# Side-chain swaps in a nanobody against a HicB-like antitoxin

The site on this HicB-like antitoxin from Bacillota posed a mixed chemical problem: a binder had to cover greasy helical surfaces while accommodating the acidic side chains scattered around them. The starting binder was a 113-residue nanobody, numbered here sequentially along its chain. All structures and changes in binding came from computation, and none was checked by measurement.

Target sequence: MKDRYIFAAIFDYADDGISVRFPDLPGAFSCGETDEEAFRMAKECLAVHLYGMEQDGEVIPEPTRTLDLRLHANESAVLVDVWMPPFRDYMAQKAVKKTLTITKWLNDAAEEANVNFSRILQDGLKSYLGVSDRKSYEKGPVE

Starting nanobody: QVQLQESGGGLVQPGGSLRLSCAASGTSRPLNLLGWYRQAPGKERELVASISFFGSTRYAESVEGRFTISRDNVKNTLYLQMNSLKPEDTAMYYCRDLSYGSWGQGTQVTVSS

This is the structural model for those sequences.
């Protein structure tokens, strides 16, 4: 089982957006309105699809070379890579312990407010790192 | 192979709320791009909202600010919280796995006085 994969995606440009498919990975589809969005969605799609194949014990194919792809008009080949360990850890719900020091007044105030320190820390780290909230259902759009 | 089952529809007054659920079965794989569609009588199915695995969302203009799509990636379950419901929201609501194109059977939402 490899930790890093790279596969060619085909971006199909139309008037209403960009469709994404992976020729080597049937069922791996995504889309976006811009190149940036389509690429980000392609990386997400690749990670999710490969994880599913790993869990089912499917053999992950060798990537087809971009030179060997047959492209139609308005299609481009785009190489997409993924680093799988963080995704596998997320799906396994892995946690690590961190030992930290905070000022006493802040600790005492937070404890009086019955704060969940782990949740606050993780939310802060996600915000700093610019990572999308994986549980967007908790932060649906405001009116 | 993926089987989708909607629930949570019903009759509600204008201004009311409903929460739809869609449970996926027949697979242990995570699902990627999921969405809610609706079809009013005599109209084509239209996308209401979609959500990616990592939570990127898109909404139809007619429901933005009123509806909230969400998902539970551990349970493979998709949700639609519908607030401030209007008579024009009356439709059969379907969940869909956009990767395989699978559809659920639908759940009826009726908004009337």
């Amino acid at each position: 089982m490899k930790d890093r994969y790279i596969f060619a995606a085909i971006f199909d440009y139309a008037d209403d957006g960009i469709s994404v498919r992976f020729p080597d990975l049937p069922g791996a589809f995504s889309c976006g309105e811009t190149d940036e969005e389509a690429f980000r969605m392609a990386k997400e799609c690749l990670a999710v699809h490969l994880y599913g194949m790993e869990q089912d014990g499917e053999v992950i194919p060798e990537p087809t070379r971009t030179l060997d792809l047959r492209l139609h008009a308005n299609e481009s080949a785009v190489l997409v890579d993924v680093w799988m360990p963080p995704f596998r850890d997320y799906m396994a719900q892995k946690a690590v312990k961190k030992t930290l020091t905070i000022t006493k007044w802040l600790n005492d105030a937070a404890e009086e407010a019955n704060v969940n320190f782990s949740r606050i820390l993780q939310d802060g780290l996600k915000s700093y790192l610019g990572v999308s909230d994986r549980k967007s259902y908790e932060k649906g759009p405001v009116e | 192979q993926v089987q989708l089952q909607e629930s949570g529809g019903g009759l509600v007054q204008p201004g009311g709320s409903l929460r739809l659920s869609c449970a996926a079965s027949g697979t242990s794989r995570p699902l990627n791009l999921l969405g809610w569609y609706r079809q009013a009588p005599g109209k084509e199915r239209e996308l209401v909202a979609s959500i990616s695995f990592f939570g990127s969302t898109r909404y139809a203009e007619s429901v933005e600010g009123r509806f909230t799509i969400s998902r539970d990636n551990v349970k493979n379950t998709l949700y639609l919280q519908m607030n401030s419901l209007k008579p024009e929201d009356t439709a059969m609501y379907y969940c869909r796995d956009l990767s395989y194109g699978s559809w659920g059977q639908g759940t009826q939402v009726t908004v009337s006085s």

In the starting model, the nanobody's CDR1 lay along the target helix carrying V48 and G52, while CDR2 spanned target residues from E33 to M91. Each variant was made from the best design so far, the reference, and compared with it.

## R29I

Predicted affinity fell sharply with R29I in CDR1. The arginine had formed salt bridges with target D56 and E58, hydrogen-bonded to the G52 backbone and rested against M53. Isoleucine offers neither charge nor a side-chain donor, which probably explains why the variant could not be placed reliably on the target.

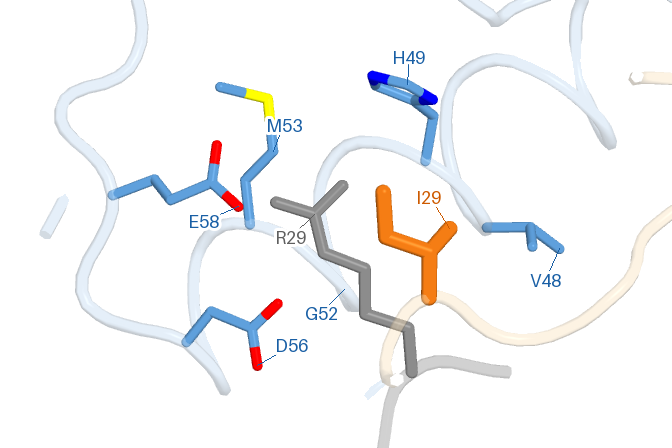
R29I near target G52, M53, D56 and E58, with the old side chain gray, the new one orange and target residues blue. Throughout, dashed lines are the polar contacts of just the one model drawn; some don't hold up in repeat predictions, and the text doesn't count them.

## I51R

The CDR2 swap I51R was computed to be unfavorable. The isoleucine had no persistent target contact, and arginine only grazed target Y137. The nanobody shifted: its L33 reached target M41, but its F53 and F54 lost their backbone hydrogen bonds to target E44. The isoleucine may have supported the loop's shape from behind.

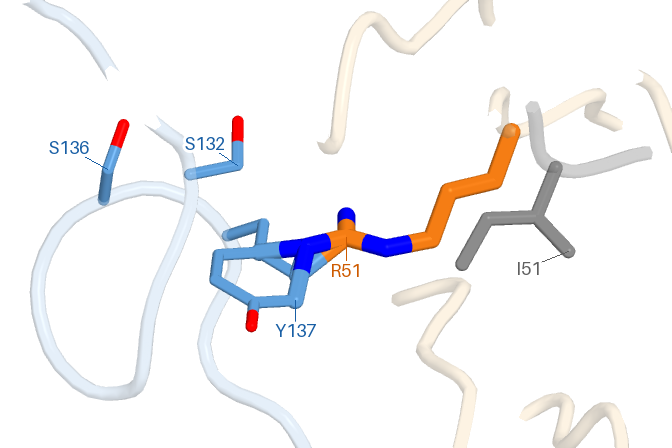
I51R with target S132, S136 and Y137.

## S99N

With S99N in CDR3, predicted binding improved. Serine had only brushed target G27 and F29, whereas asparagine hydrogen-bonded to the backbone of both and lay against F29. Its longer amide side chain apparently had the reach that serine lacked. Nanobody framework residue V74 also met target Q93. This variant became the reference.

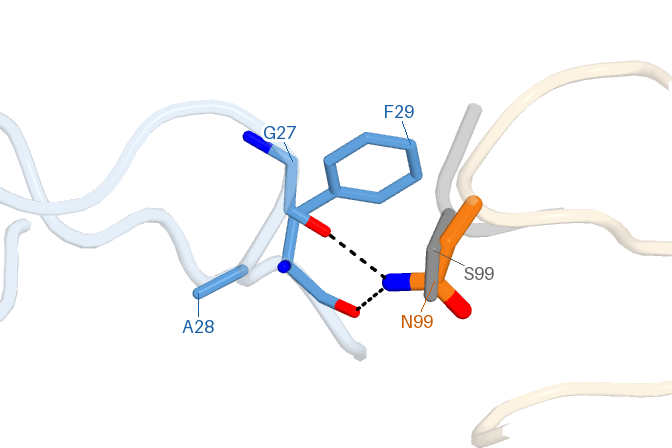
S99N beside target G27, A28 and F29.

## F53L, G55F and Y100G

Combining F53L and G55F in CDR2 with Y100G in CDR3 greatly reduced predicted binding, and no dependable pose emerged. In the reference, nanobody F53 had sat among target E44, V48, F87, Y90 and M91, Y100 had covered target G27, and G55 had no steady partner. Removing aromatic surface was a plausible cause, but the swaps could not be judged separately.

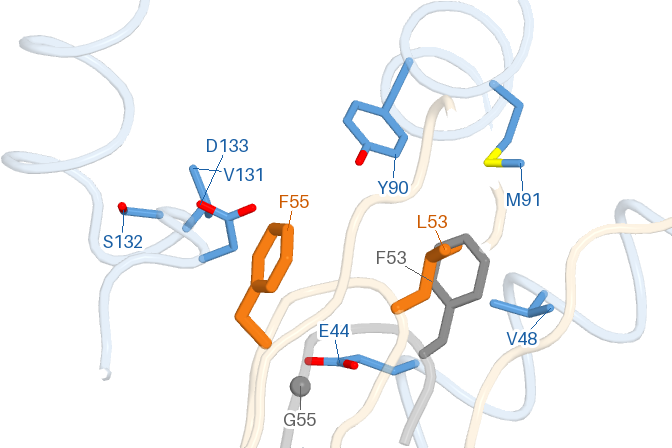
F53L and G55F with target E44, V48, Y90, M91 and V131 to D133.

## F53W

Predicted affinity fell when the nanobody's F53 became tryptophan. The larger ring kept target V48, F87 and M91 but lost Y90 and E44, including the backbone hydrogen bond to E44. Neighboring nanobody F54 gained target V48 while losing its own bond to E44, and V74 left target Q93. The hydrophobic patch seemed unable to take an indole without displacing the loop.

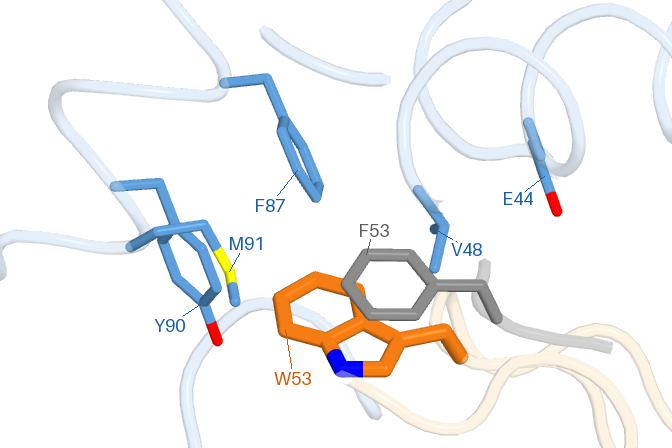
F53W among target E44, V48, F87, Y90 and M91.

## G55V

G55V left predicted binding essentially unchanged. Where CDR2 had offered no side chain, valine made glancing contact with target E44 and S132, while nanobody F53 lost its backbone bond to E44. These small changes may have cancelled, and the reference kept glycine.

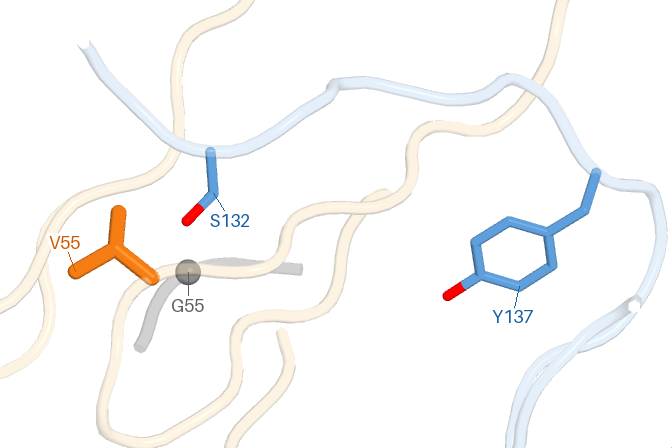
G55V near target S132 and Y137.

## G55F

At the same position, G55F was computed to be favorable. Phenylalanine rested against target D133, in a loop that glycine had not engaged. The ring presumably spanned a gap that valine was too short to fill. The swap was carried forward, and its effect alone suggested that the other substitutions, or their combination with it, had hurt the earlier triple variant.

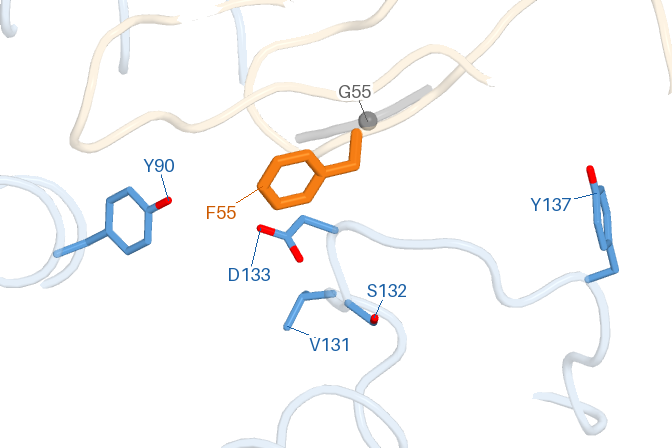
G55F with target Y90, V131, S132, D133 and Y137.

## N99Y

N99Y reduced predicted binding. The CDR3 asparagine's bonds to the target backbone at G27 and F29 gave way to tyrosine bonds at S30 and C31, with the ring against F29 and S30. Nanobody N32 gained a bond to the target F29 backbone, while nanobody S28 lost one to target D56. These exchanges did not clearly explain the decline, and asparagine stayed.

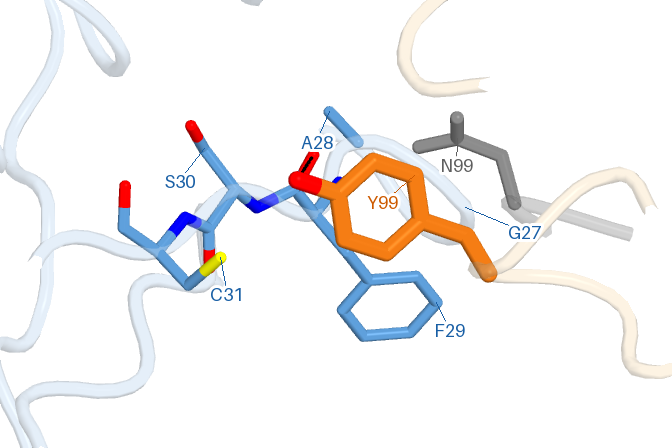
N99Y along target G27 to C31.

## R29Y

Replacing nanobody R29 with tyrosine caused a large fall in predicted affinity. The ring still lay against target G52 and D56, but the salt bridges to D56 and E58, the G52 backbone bond and the M53 contact disappeared. As with isoleucine, neutral bulk seemed a poor substitute for a positive hydrogen-bond donor at this acidic spot.

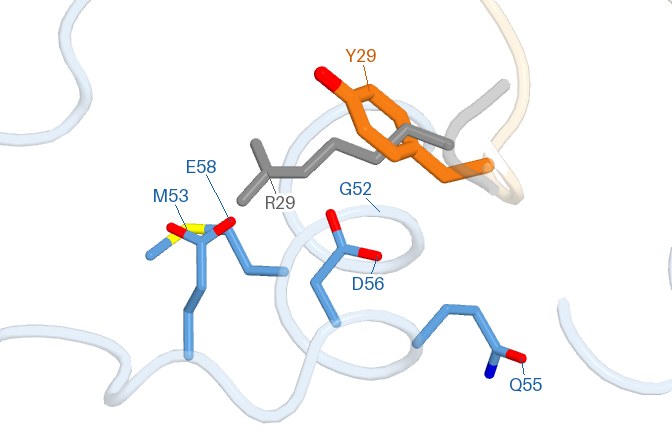
R29Y facing target G52, M53, D56 and E58.

## F54W, S56T and Y100R

Predicted affinity rose with F54W and S56T in CDR2 and Y100R in CDR3. Tryptophan preserved the phenylalanine's backbone bond to target E44 and its contacts with E44, F87 and Y90, and added V131. Threonine stayed against target M41 but lost the serine's bond to R40, and arginine gave up the tyrosine's contact with target G27. The wider ring was the likeliest source of the gain, though it was never tested alone. All three swaps entered the reference.

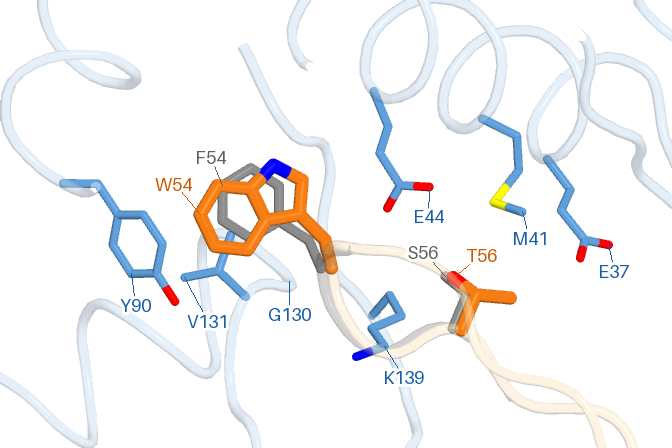
F54W and S56T with target M41, E44, Y90 and V131.

## P30V, W54R and R58L

The combination of P30V, W54R and R58L was computed to be strongly unfavorable, and its position on the target was uncertain. In CDR1, the proline had lain against target V48 and Y51. In CDR2, the tryptophan had covered target F87, Y90 and V131, and the arginine had paired with target E33 and E37. Putting charge on a hydrophobic surface and removing it from an acidic one could both have contributed.

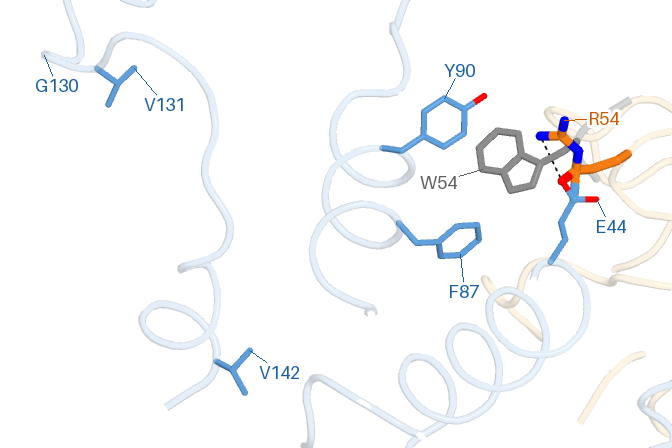
W54R with target E44, F87, Y90 and V131.

## F53A, F55N and R58A

Predicted binding dropped steeply for the CDR2 swaps F53A, F55N and R58A, again without a reliable pose. They removed the ring on the target's V48 and M91 patch, the ring that by then lay along target V131 to D133, and the charge facing target E33 and E37. Their individual costs remained unknown.

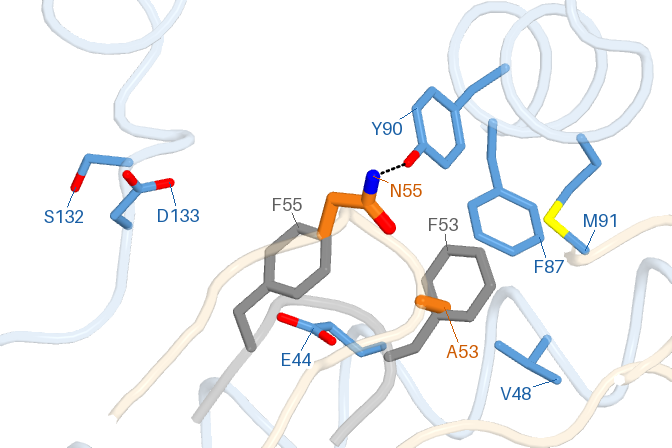
F53A and F55N with target V48, F87, Y90, M91 and D133.

## W54I

On its own, W54I lowered predicted affinity sharply. Isoleucine still touched target E44 but lost the backbone bond to it, along with F87, Y90 and V131. Nanobody framework residue N73 also lost its packing against target Y90. Since phenylalanine and tryptophan had both reached the target's aromatic residues, this position appeared to need a broad ring as well as hydrophobicity.

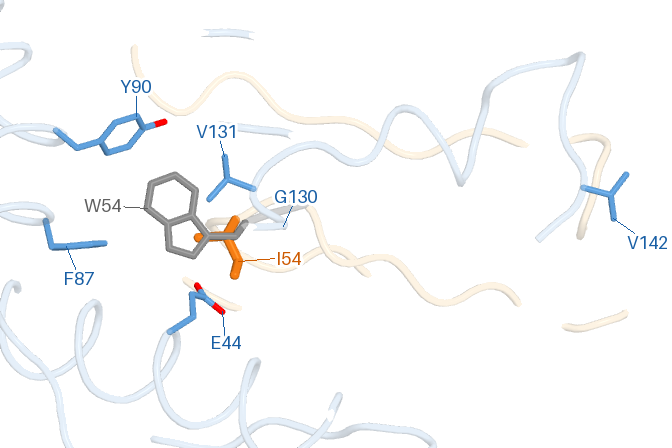
W54I with target E44, F87, Y90 and V131.

## W54L, F55G and N99S

W54L, together with the reversions F55G and N99S, left predicted binding much reduced. Leucine kept the backbone bond to target E44 but, like isoleucine, missed F87, Y90 and V131. Glycine let go of the target's V131 to D133 loop, and serine retained only the bond to the target F29 backbone. Nanobody N73 and V74 lost target Y90 and Q93, although N32 gained target C45. With two earlier gains undone, leucine could not take all the blame.

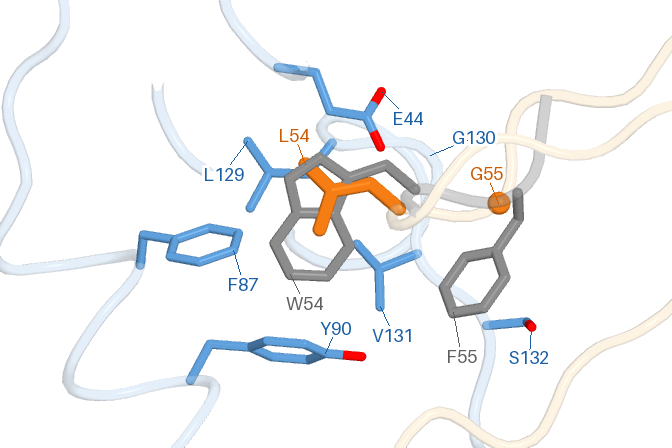
W54L and F55G with target E44, F87, Y90, V131 and S132.

## R29K, S52R and F53W

For R29K, S52R and F53W together, predicted affinity fell a long way, and the complex could not be modelled with confidence. Lysine kept the charge that had faced target D56 and E58, but has less reach and hydrogen-bonding capacity than arginine. Nanobody S52 had fitted against target M41 and bonded to E44, where arginine might have been too bulky. F53W had already been unfavorable alone, so the result did not settle whether lysine could serve.

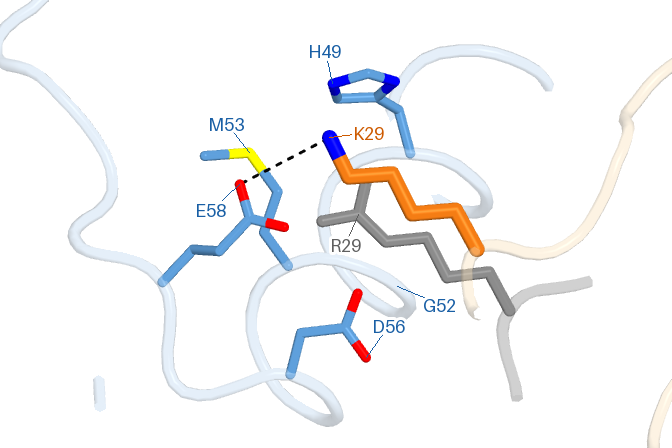
R29K near target G52, M53, D56 and E58.

## L98I

Predicted binding stayed about level with L98I in CDR3. Both isomers only skimmed target F29, so the change in branching probably had little to act on. The reference retained leucine.

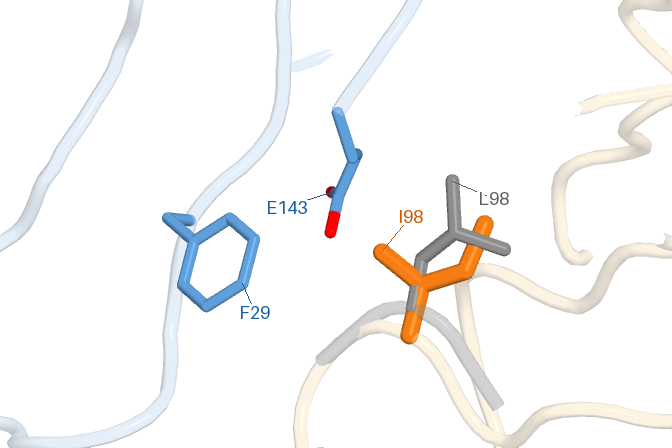
L98I with target F29 and E143.

## N32M, F53W and R58S

Together, N32M, F53W and R58S were computed to be highly unfavorable and yielded no trustworthy pose. The CDR1 asparagine had touched target V48, the phenylalanine had occupied the adjoining hydrophobic patch, and the arginine had formed salt bridges with target E33 and E37. The larger ring and missing charge were plausible liabilities, while methionine's own effect could not be read.

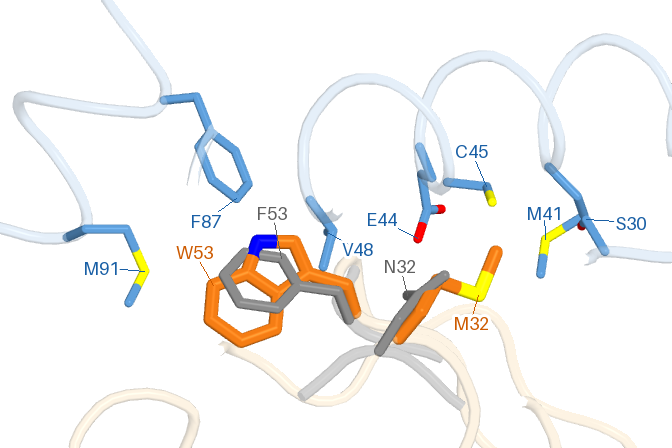
F53W and N32M with target M41, E44, C45, V48, F87 and M91.

## The resulting design

The best design carried F54W, G55F, S56T, S99N and Y100R. Its predicted binding was far better than that of the starting nanobody, and its interface was modelled with confidence.

Final nanobody: QVQLQESGGGLVQPGGSLRLSCAASGTSRPLNLLGWYRQAPGKERELVASISFWFTTRYAESVEGRFTISRDNVKNTLYLQMNSLKPEDTAMYYCRDLNRGSWGQGTQVTVSS

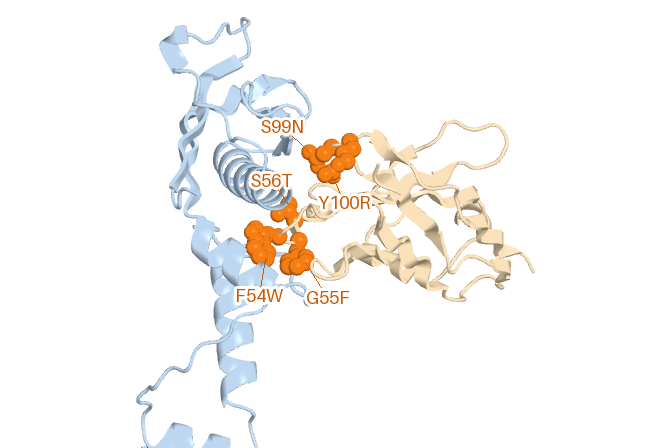
The whole final complex, with the target pale blue, the nanobody pale orange and side chains that differ from the start as orange spheres.

## What this target wants from a binder

The predictions favored an aromatic CDR2 flanked by positive charges. Nanobody position 53 did best as phenylalanine, against target V48, F87, Y90 and M91. Position 54 called for a broad ring, with tryptophan extending to target V131, and phenylalanine at 55 engaged the target's V131 to D133 loop. Arginine at 29 suited target D56 and E58. Arginine at 58 paired with target E33 and E37, though it was only ever changed alongside other residues. In CDR3, asparagine at 99 matched the target backbone at G27 and F29.

The models argued against neutral replacements for nanobody R29, aliphatic side chains at 54, oversized rings at 53 or 99, and arginine at 51. They also favored keeping CDR2 seated against target E44, whose hydrogen bonds to the loop were lost in several variants with weaker predicted binding.